Student: The target is Tai4, a type VI secretion system amidase immunity protein from Pseudomonas.

Its sequence is MRYLIICLLSLLGPYLALADETHIEQARQTLKNYGLSHCILAPFNERSALRKDIALSADAYSFMGNGLHSILQNEDTLQVLHDPYKETLSYVLAAYEQTPSRSKHSNEKVVFLACLKIYNSEAFNCFIQTQDAYISD

The starting minibinder is QNFEDLNPEEQRRVFIRILLRMTRKLQRNLDMAKMDGDPKEAAKNEKLLKLVEALYEEFMKTQSVAYVLSEIKKDPDLYKLYEAVKDWVMSQ

The predicted pose of the binder on its target:
Amino acid sequence: MRYLIICLLSLLGPYLALADETHIEQARQTLKNYGLSHCILAPFNERSALRKDIALSADAYSFMGNGLHSILQNEDTLQVLHDPYKETLSYVLAAYEQTPSRSKHSNEKVVFLACLKIYNSEAFNCFIQTQDAYISD
Amino acid sequence: QNFEDLNPEEQRRVFIRILLRMTRKLQRNLDMAKMDGDPKEAAKNEKLLKLVEALYEEFMKTQSVAYVLSEIKKDPDLYKLYEAVKDWVMSQ
């Protein structure tokens, strides 16, 4: 009887891992989209309908929307111990400053080009994976 | 299931979750206002954040949902945030 229970639990393991992988991929994608939204928002500080729309997208990918990462907070002190959304914002802002995106035509920095380069980069994918420990069930 | 339908122990546990999420939303609003260079919006969110932090301490002392909620209702902006966060928490 004990060996039957252990065998049944081991047969469930691969299916639970697959479900976790799908959930993890969804969570990573929402955090990437959060990062992209904020990468575009920061350089475009002028009020506009476009800025409002992108800000609503950022909110939709946040912890108050469809974001799947949790913020770790000490319940006694209220201190935030880890915030995946703040870490992602910090990452994309730093990466933006280091990403070449000047137009050959105008020699101006092209915000959307820079942010897409970051969004599509393997370095950003690696960063996003560092936040996996904070994915909510 | 409505928040009001929870037993008192569950209400207190859920209320902690609501207050904690309110602090996180207000902190984000404050950080964004600072980044946008909007001192009026920053001051508003900082005031609300300090108020919720004080109410959280008061809740940990009194364990009274009714008392702390009555204080939240005195500020229309804070009450609006409370209702939104409560609805989100209860939909999970």
């Amino acid at each position: 009887m004990r060996y039957l229970i252990i065998c049944l639990l081991s047969l469930l393991g691969p299916y639970l891992a697959l479900a976790d992988e799908t959930h993890i991929e969804q969570a990573r994608q929402t955090l990437k989209n959060y990062g992209l939204s904020h990468c575009i928002l920061a350089p475009f500080n002028e009020r506009s309908a476009l800025r409002k729309d992108i800000a609503l997208s950022a909110d939709a990918y946040s912890f108050m929307g469809n974001g799947l990462h949790s913020i770790l907070q000490n319940e006694d002190t209220l201190q935030v111990l880890h915030d995946p959304y703040k870490e992602t914002l910090s990452y994309v802002l730093a990466a933006y400053e280091q990403t070449p995106s000047r137009s050959k035509h105008s020699n101006e920095k092209v915000v959307f080009l820079a942010c897409l380069k970051i969004y599509n980069s393997e370095a950003f994918n690696c960063f996003i994976q560092t936040q996996d420990a904070y994915i909510s069930d | 299931q409505n928040f009001e339908d929870l037993n008192p122990e569950e209400q207190r546990r859920v209320f902690i979750r609501i207050l904690l999420r309110m602090t996180r939303k207000l902190q984000r609003n404050l950080d964004m206002a600072k980044m946008d260079g909007d001192p009026k919006e920053a001051a508003k969110n900082e005031k609300l954040l300090k108020l919720v932090e004080a109410l959280y301490e008061e809740f940990m002392k009194t364990q009274s949902v009714a008392y702390v909620l009555s204080e939240i209702k005195k500020d229309p902006d804070l009450y609006k945030l409370y209702e939104a966060v409560k609805d989100w928490v209860m939909s999970q």

Tutor: All the structures and binding outcomes we discuss are a model's predictions, not measurements.

Student: The first mutant combines R28N and V85L. The binder's R28, in helix 1, hydrogen-bonds to and lies against target Y34, while its V85, in helix 4, grazes target M64. What happens?

Tutor: The pair is expected to hurt, so the starting design remains the current lead. The model cannot place this mutant reliably, which leaves no contacts to read, and neither swap can be blamed alone.

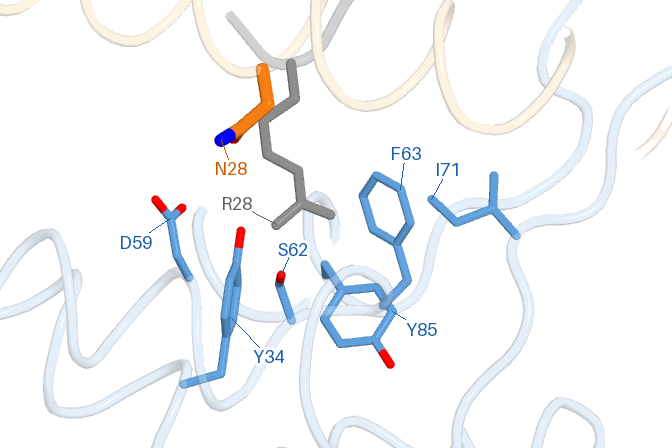
R28N near target Y34, D59, F63 and I71, with the old side chain gray, the new one orange and target residues blue. The close-ups each come from a single predicted structure, whose polar contacts are dashed; a bond that most other predictions lack is treated as absent in the text.

Student: What about R24Q? This helix 1 arginine rests against target F63 and I71.

Tutor: It is predicted to boost binding greatly, and the mutant becomes the current lead. Glutamine keeps both contacts and adds a hydrogen bond to target Q73. Elsewhere, binder D31, M35 and V85 gain contacts with target K86, L89 and M64 respectively, though binder D36 loses its salt bridge to target R51. A neutral side chain probably suits this partly hydrophobic patch better than a charged one.

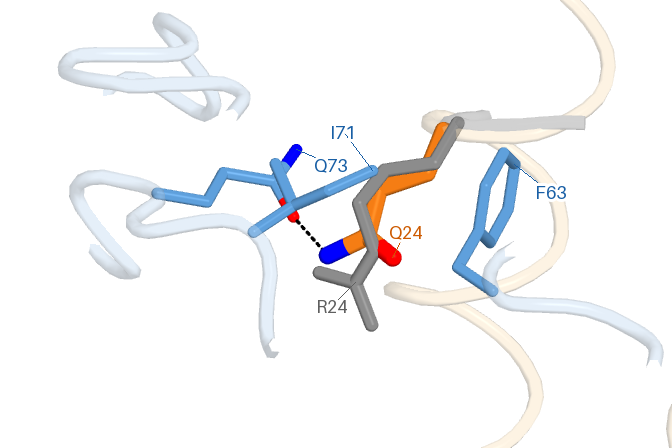
R24Q beside target F63, I71 and Q73.

Student: E53K reverses a charge in helix 2, where the glutamate touches target L78. Does that matter?

Tutor: Predicted binding hardly changes, and the swap is not kept. Lysine also touches L78, although binder R28 loses its hydrogen bond to target Y34. The leucine presumably meets the side chain's carbon stem, whatever charge lies at its tip.

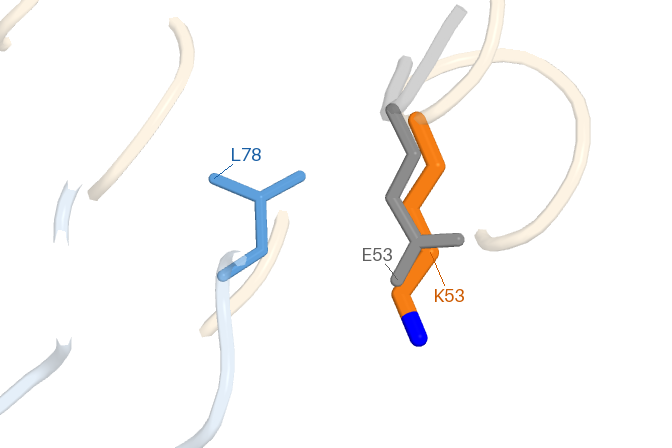
E53K next to target L78.

Student: And Y56V? This helix 2 tyrosine hydrogen-bonds to the backbone of target E75 and leans on target L78.

Tutor: By the model, that mutant is far less likely to bind, so tyrosine stays. No dependable binding arrangement emerges. Valine has no hydroxyl for the hydrogen bond and is probably too short to replace the ring.

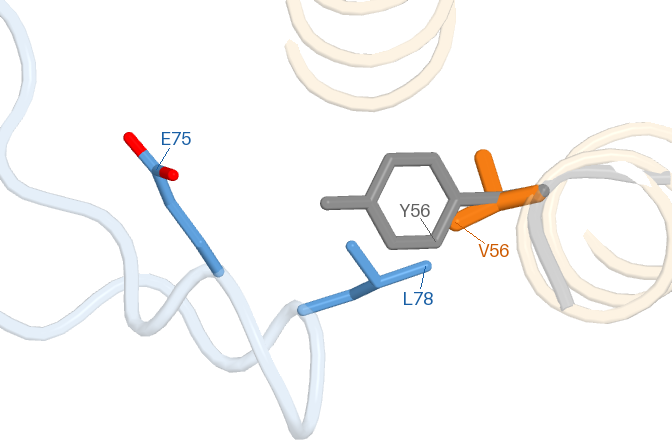
Y56V overlaid on the earlier design's pose, with target E75 and L78.

Student: L20E puts an acid in helix 1, where leucine contacts target E75. How does it fare?

Tutor: It comes out about even in the model, and the current lead stands. E20 lies against target L78 and makes a backbone hydrogen bond with target Q73. Other contacts shift, with binder Q27 reaching target V80 and binder V85 leaving target M64, so gains and losses may cancel.

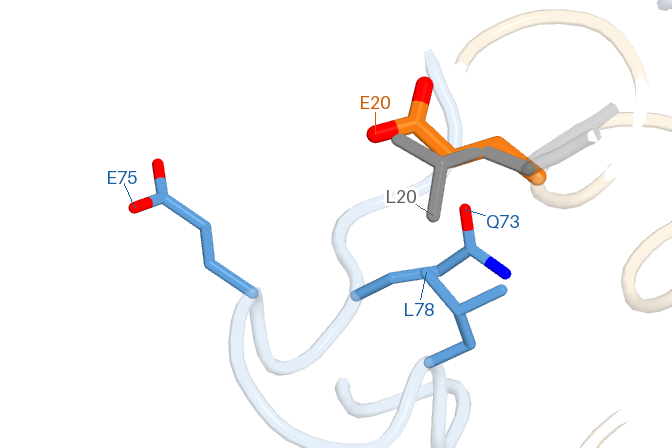
L20E among target Q73, E75 and L78.

Student: Next come T23I and E46Q together. In helix 1, T23 hydrogen-bonds to target Q73; in helix 2, E46 has no stable target contact.

Tutor: The combination is computed to be unfavorable and is dropped. Isoleucine touches target L78 but cannot make the hydrogen bond, and Q46 still has no partner. Losing the threonine hydroxyl is a plausible cause, though the swaps are not separated.

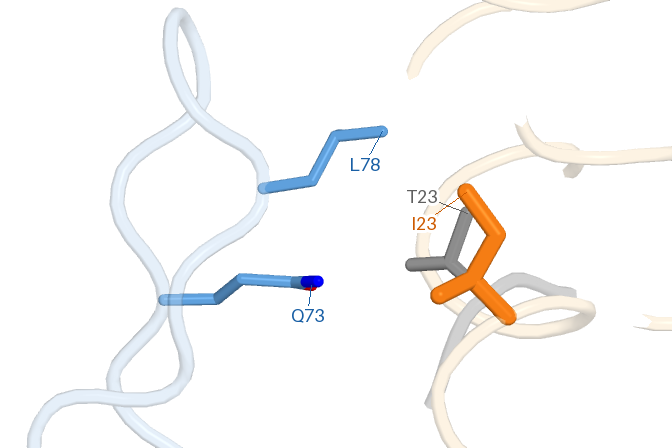
T23I with target Q73 and L78.

Student: What does R21E do? That arginine, in helix 1, sits against target M64.

Tutor: The modelled interface deteriorates sharply, so the swap is rejected. The binder has no reliable placement, and contacts cannot explain why. Perhaps a negative charge is poorly tolerated beside the target's hydrophobic F63 and M64.

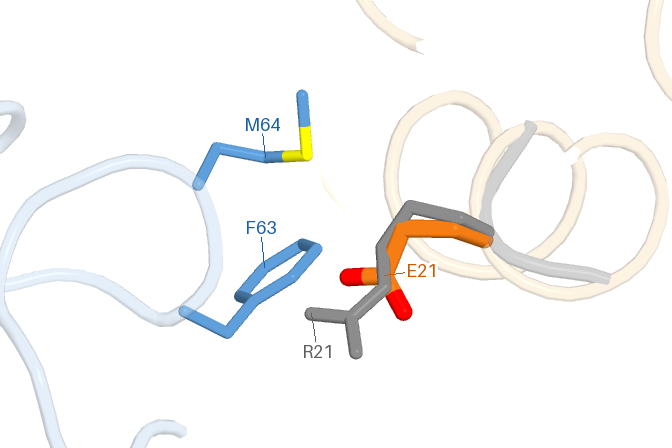
R21E overlaid on the earlier design's pose, with target F63 and M64.

Student: E57F changes a helix 2 glutamate that has no lasting contact with the target. What follows?

Tutor: The modelled interface improves, and E57F joins R24Q in the current lead. The ring settles against target T77 and L78, and binder D36 regains its salt bridge to target R51. Phenylalanine likely extends the interface by covering nonpolar surface that glutamate leaves unused.

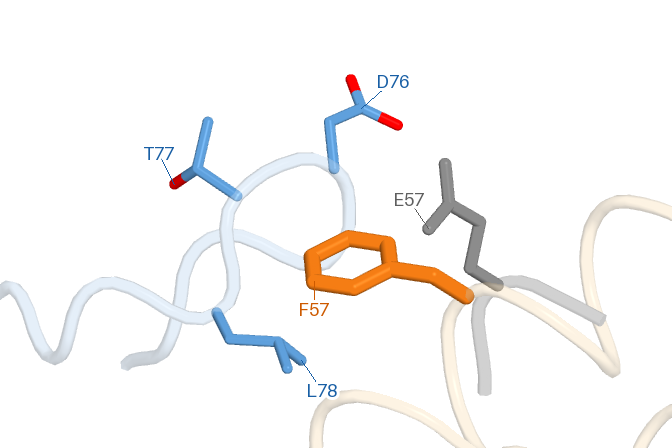
E57F alongside target D76, T77 and L78.

Student: How about I16K with R21L, both in helix 1? I16 only brushes target E75, while R21 now touches target F63 and M64 and hydrogen-bonds to the F63 backbone.

Tutor: Together they are expected to help, and both enter the current lead. K16 forms a salt bridge with target E75, and L21 keeps a hydrophobic contact with target F63, though the bridge from binder D36 disappears again. Pairing opposite charges and matching leucine to an aromatic ring are both plausible gains, but the credit cannot be divided.

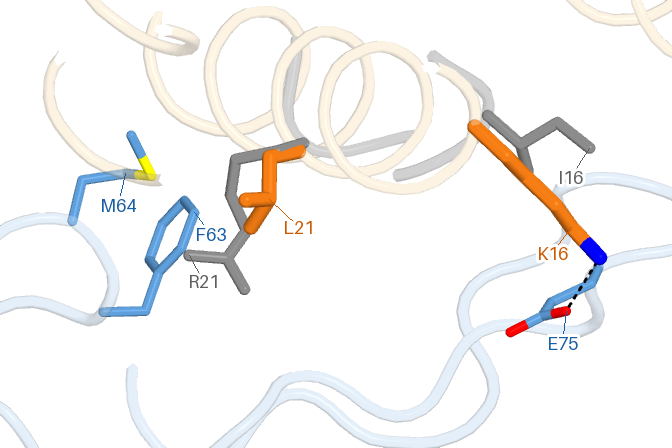
R21L and I16K with target F63, M64 and E75.

Student: Binder L20 still lies against target E75. What if the swap is L20N?

Tutor: That is predicted to diminish binding, so leucine stays. Asparagine only skims target Q73, E75 and L78. Both leucine and glutamate make firmer contact with this loop, suggesting that a short polar side chain offers too little packing surface.

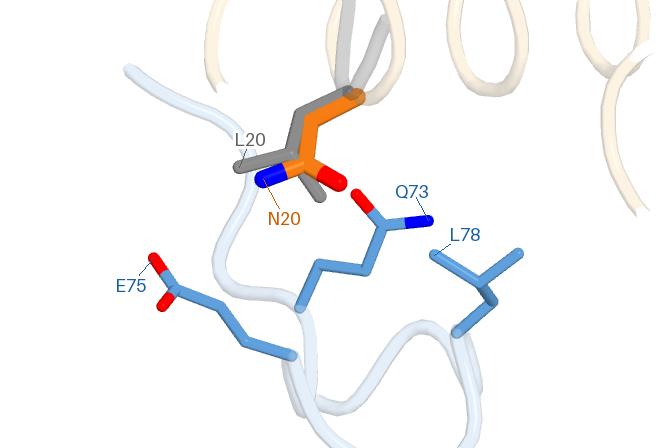
L20N near target Q73, E75 and L78.

Student: And Y56E? The binder's tyrosine currently touches target E75 and L78, with its hydrogen bond to the E75 backbone.

Tutor: It is computed to be strongly unfavorable and is discarded. The model finds no convincing complex. Glutamate lacks the ring and the hydroxyl donor, and it may also be repelled by target E75 and D76.

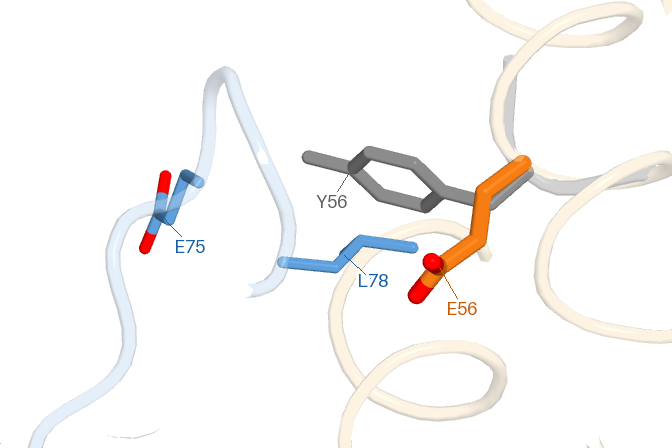
Y56E overlaid on the earlier design's pose, with target E75 and L78.

Student: V89Y enlarges a helix 4 residue that has no regular target contact. Any effect?

Tutor: The mutant is about as likely to bind, by the model, and is not adopted. Binder R17 and D36 gain salt bridges to target E75 and R51, but the tyrosine itself finds no partner, probably because it lies too far away.

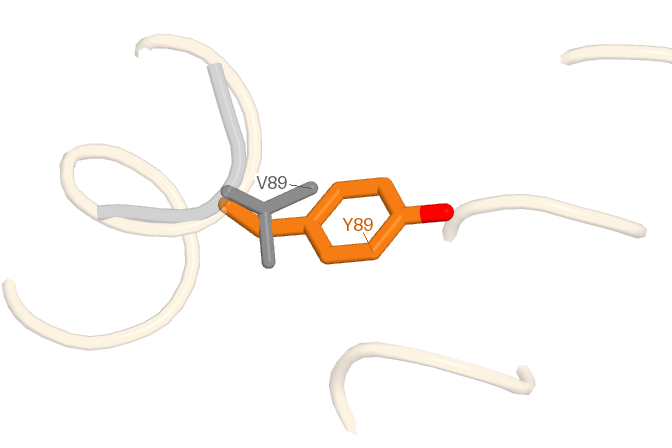
V89Y, with no target residue close enough to draw.

Student: What about E53F, where the binder's glutamate meets target L78?

Tutor: The computed effect is neutral, so E53 remains. Phenylalanine touches the same leucine and nothing else changes. Acidic, basic and aromatic side chains all seem able to supply this contact.

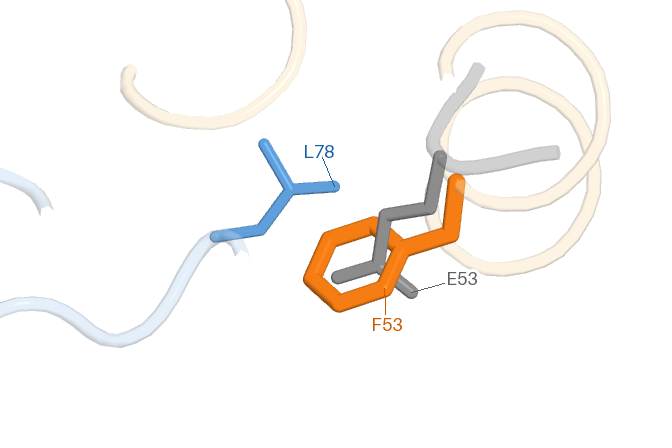
E53F beside target L78.

Student: Y56M puts a flexible, nonpolar side chain where the binder's tyrosine engages target E75 and L78. How does that go?

Tutor: It is expected to hurt, and the current lead is unchanged. Methionine retains L78 but loses E75, including the backbone hydrogen bond. The salt bridges from binder K16 and D31 go too. Hydrophobic contact alone apparently replaces only part of what tyrosine provides.

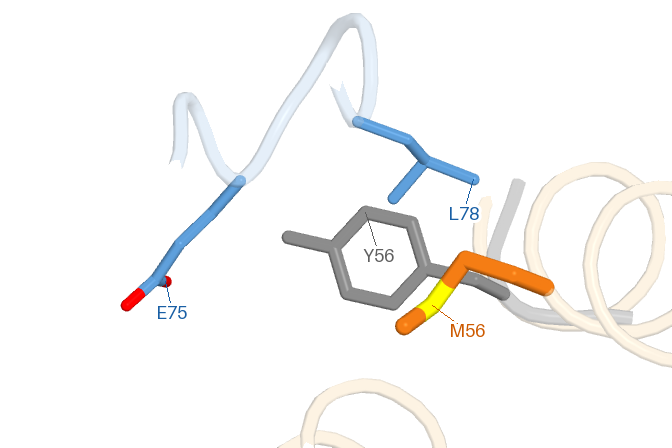
Y56M with target E75 and L78.

Student: Suppose L21A and R28A trim helix 1. L21 touches target F63, while R28 hydrogen-bonds to target Y34 and forms a salt bridge with target D59.

Tutor: Predicted binding stays roughly level, and neither swap is carried forward. A21 and A28 only graze target F63 and D83 respectively. Binder K25 and Q27 pick up target M64 and V80, which may compensate. Neither long side chain appears essential here.

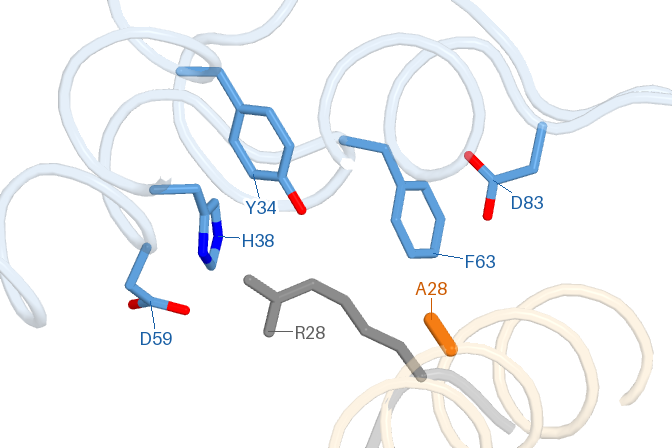
R28A amid target Y34, H38, D59, F63 and D83.

Student: And Q1M with R28Y? The binder's Q1 is in a loop with no steady target contact, and its R28 has those same bonds to target Y34 and D59.

Tutor: The model sees little difference, so the current lead holds. M1 remains unengaged, while Y28 hydrogen-bonds to target H38 and D59 and rests against the histidine. One set of polar contacts seems to substitute for another.

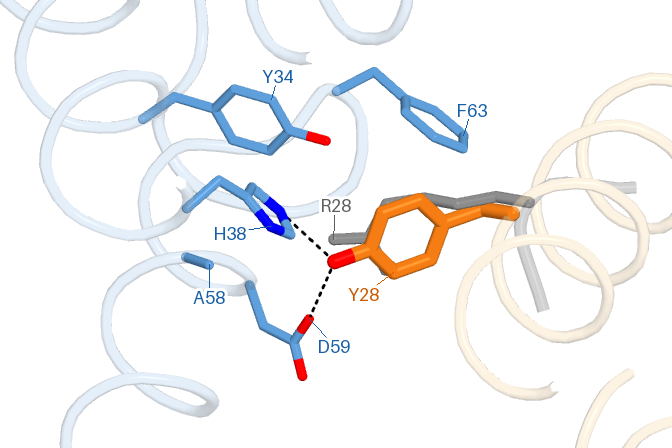
R28Y near target Y34, H38, D59 and F63.

Student: What does Q24Y do? The binder's glutamine lies against target F63 and I71 and hydrogen-bonds to target Q73.

Tutor: Expected binding is much the same, and glutamine is retained. Tyrosine touches target F63, M64, I71 and D83, hydrogen-bonding to D83 instead of Q73. That wider footprint may be offset by losses, including binder R28's salt bridge to target D59. It fits the idea that this site prefers an uncharged hydrogen-bonding residue.

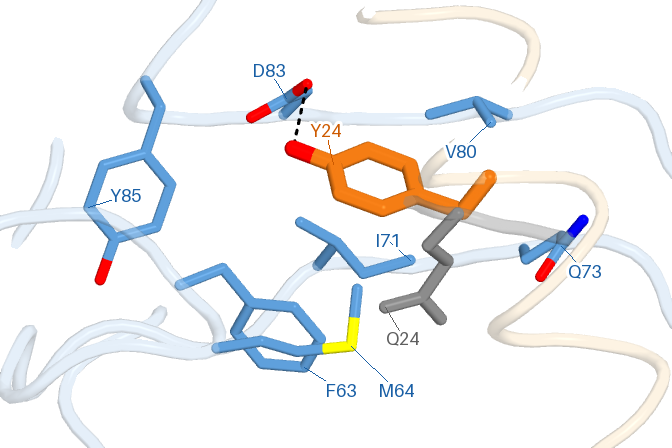
Q24Y among target F63, M64, I71, Q73 and D83.

Student: Which design is best overall?

Tutor: The one carrying I16K, R21L, R24Q and E57F, which the model places confidently and finds far more likely to bind than the start.

Its sequence is QNFEDLNPEEQRRVFKRILLLMTQKLQRNLDMAKMDGDPKEAAKNEKLLKLVEALYFEFMKTQSVAYVLSEIKKDPDLYKLYEAVKDWVMSQ

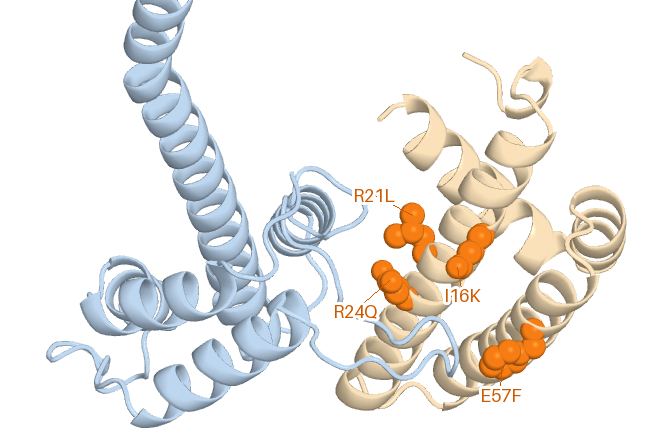
The whole final complex, with the target pale blue, the binder pale orange and side chains that differ from the start as orange spheres.

Student: So what does this target want from a binder?

Tutor: The predictions favor a close fit to the target loop from Q73 to L78. On the binder, that means tyrosine at 56, offering both a ring and a hydrogen bond, and phenylalanine at 57. Leucine or glutamate serves at 20, and threonine at 23 is probably worth keeping for its bond to target Q73.

Against target F63 and I71, they favor glutamine or tyrosine over arginine at binder position 24. Lysine at 16, facing target E75, and leucine at 21, facing target F63, are favored as a pair. Binder positions 53 and 89 tolerate the swaps tried, and 28 accepts alanine or tyrosine in the combinations seen.

The predictions argue against valine, glutamate or methionine at 56, glutamate at 21, asparagine at 20, and the pairs R28N with V85L and T23I with E46Q.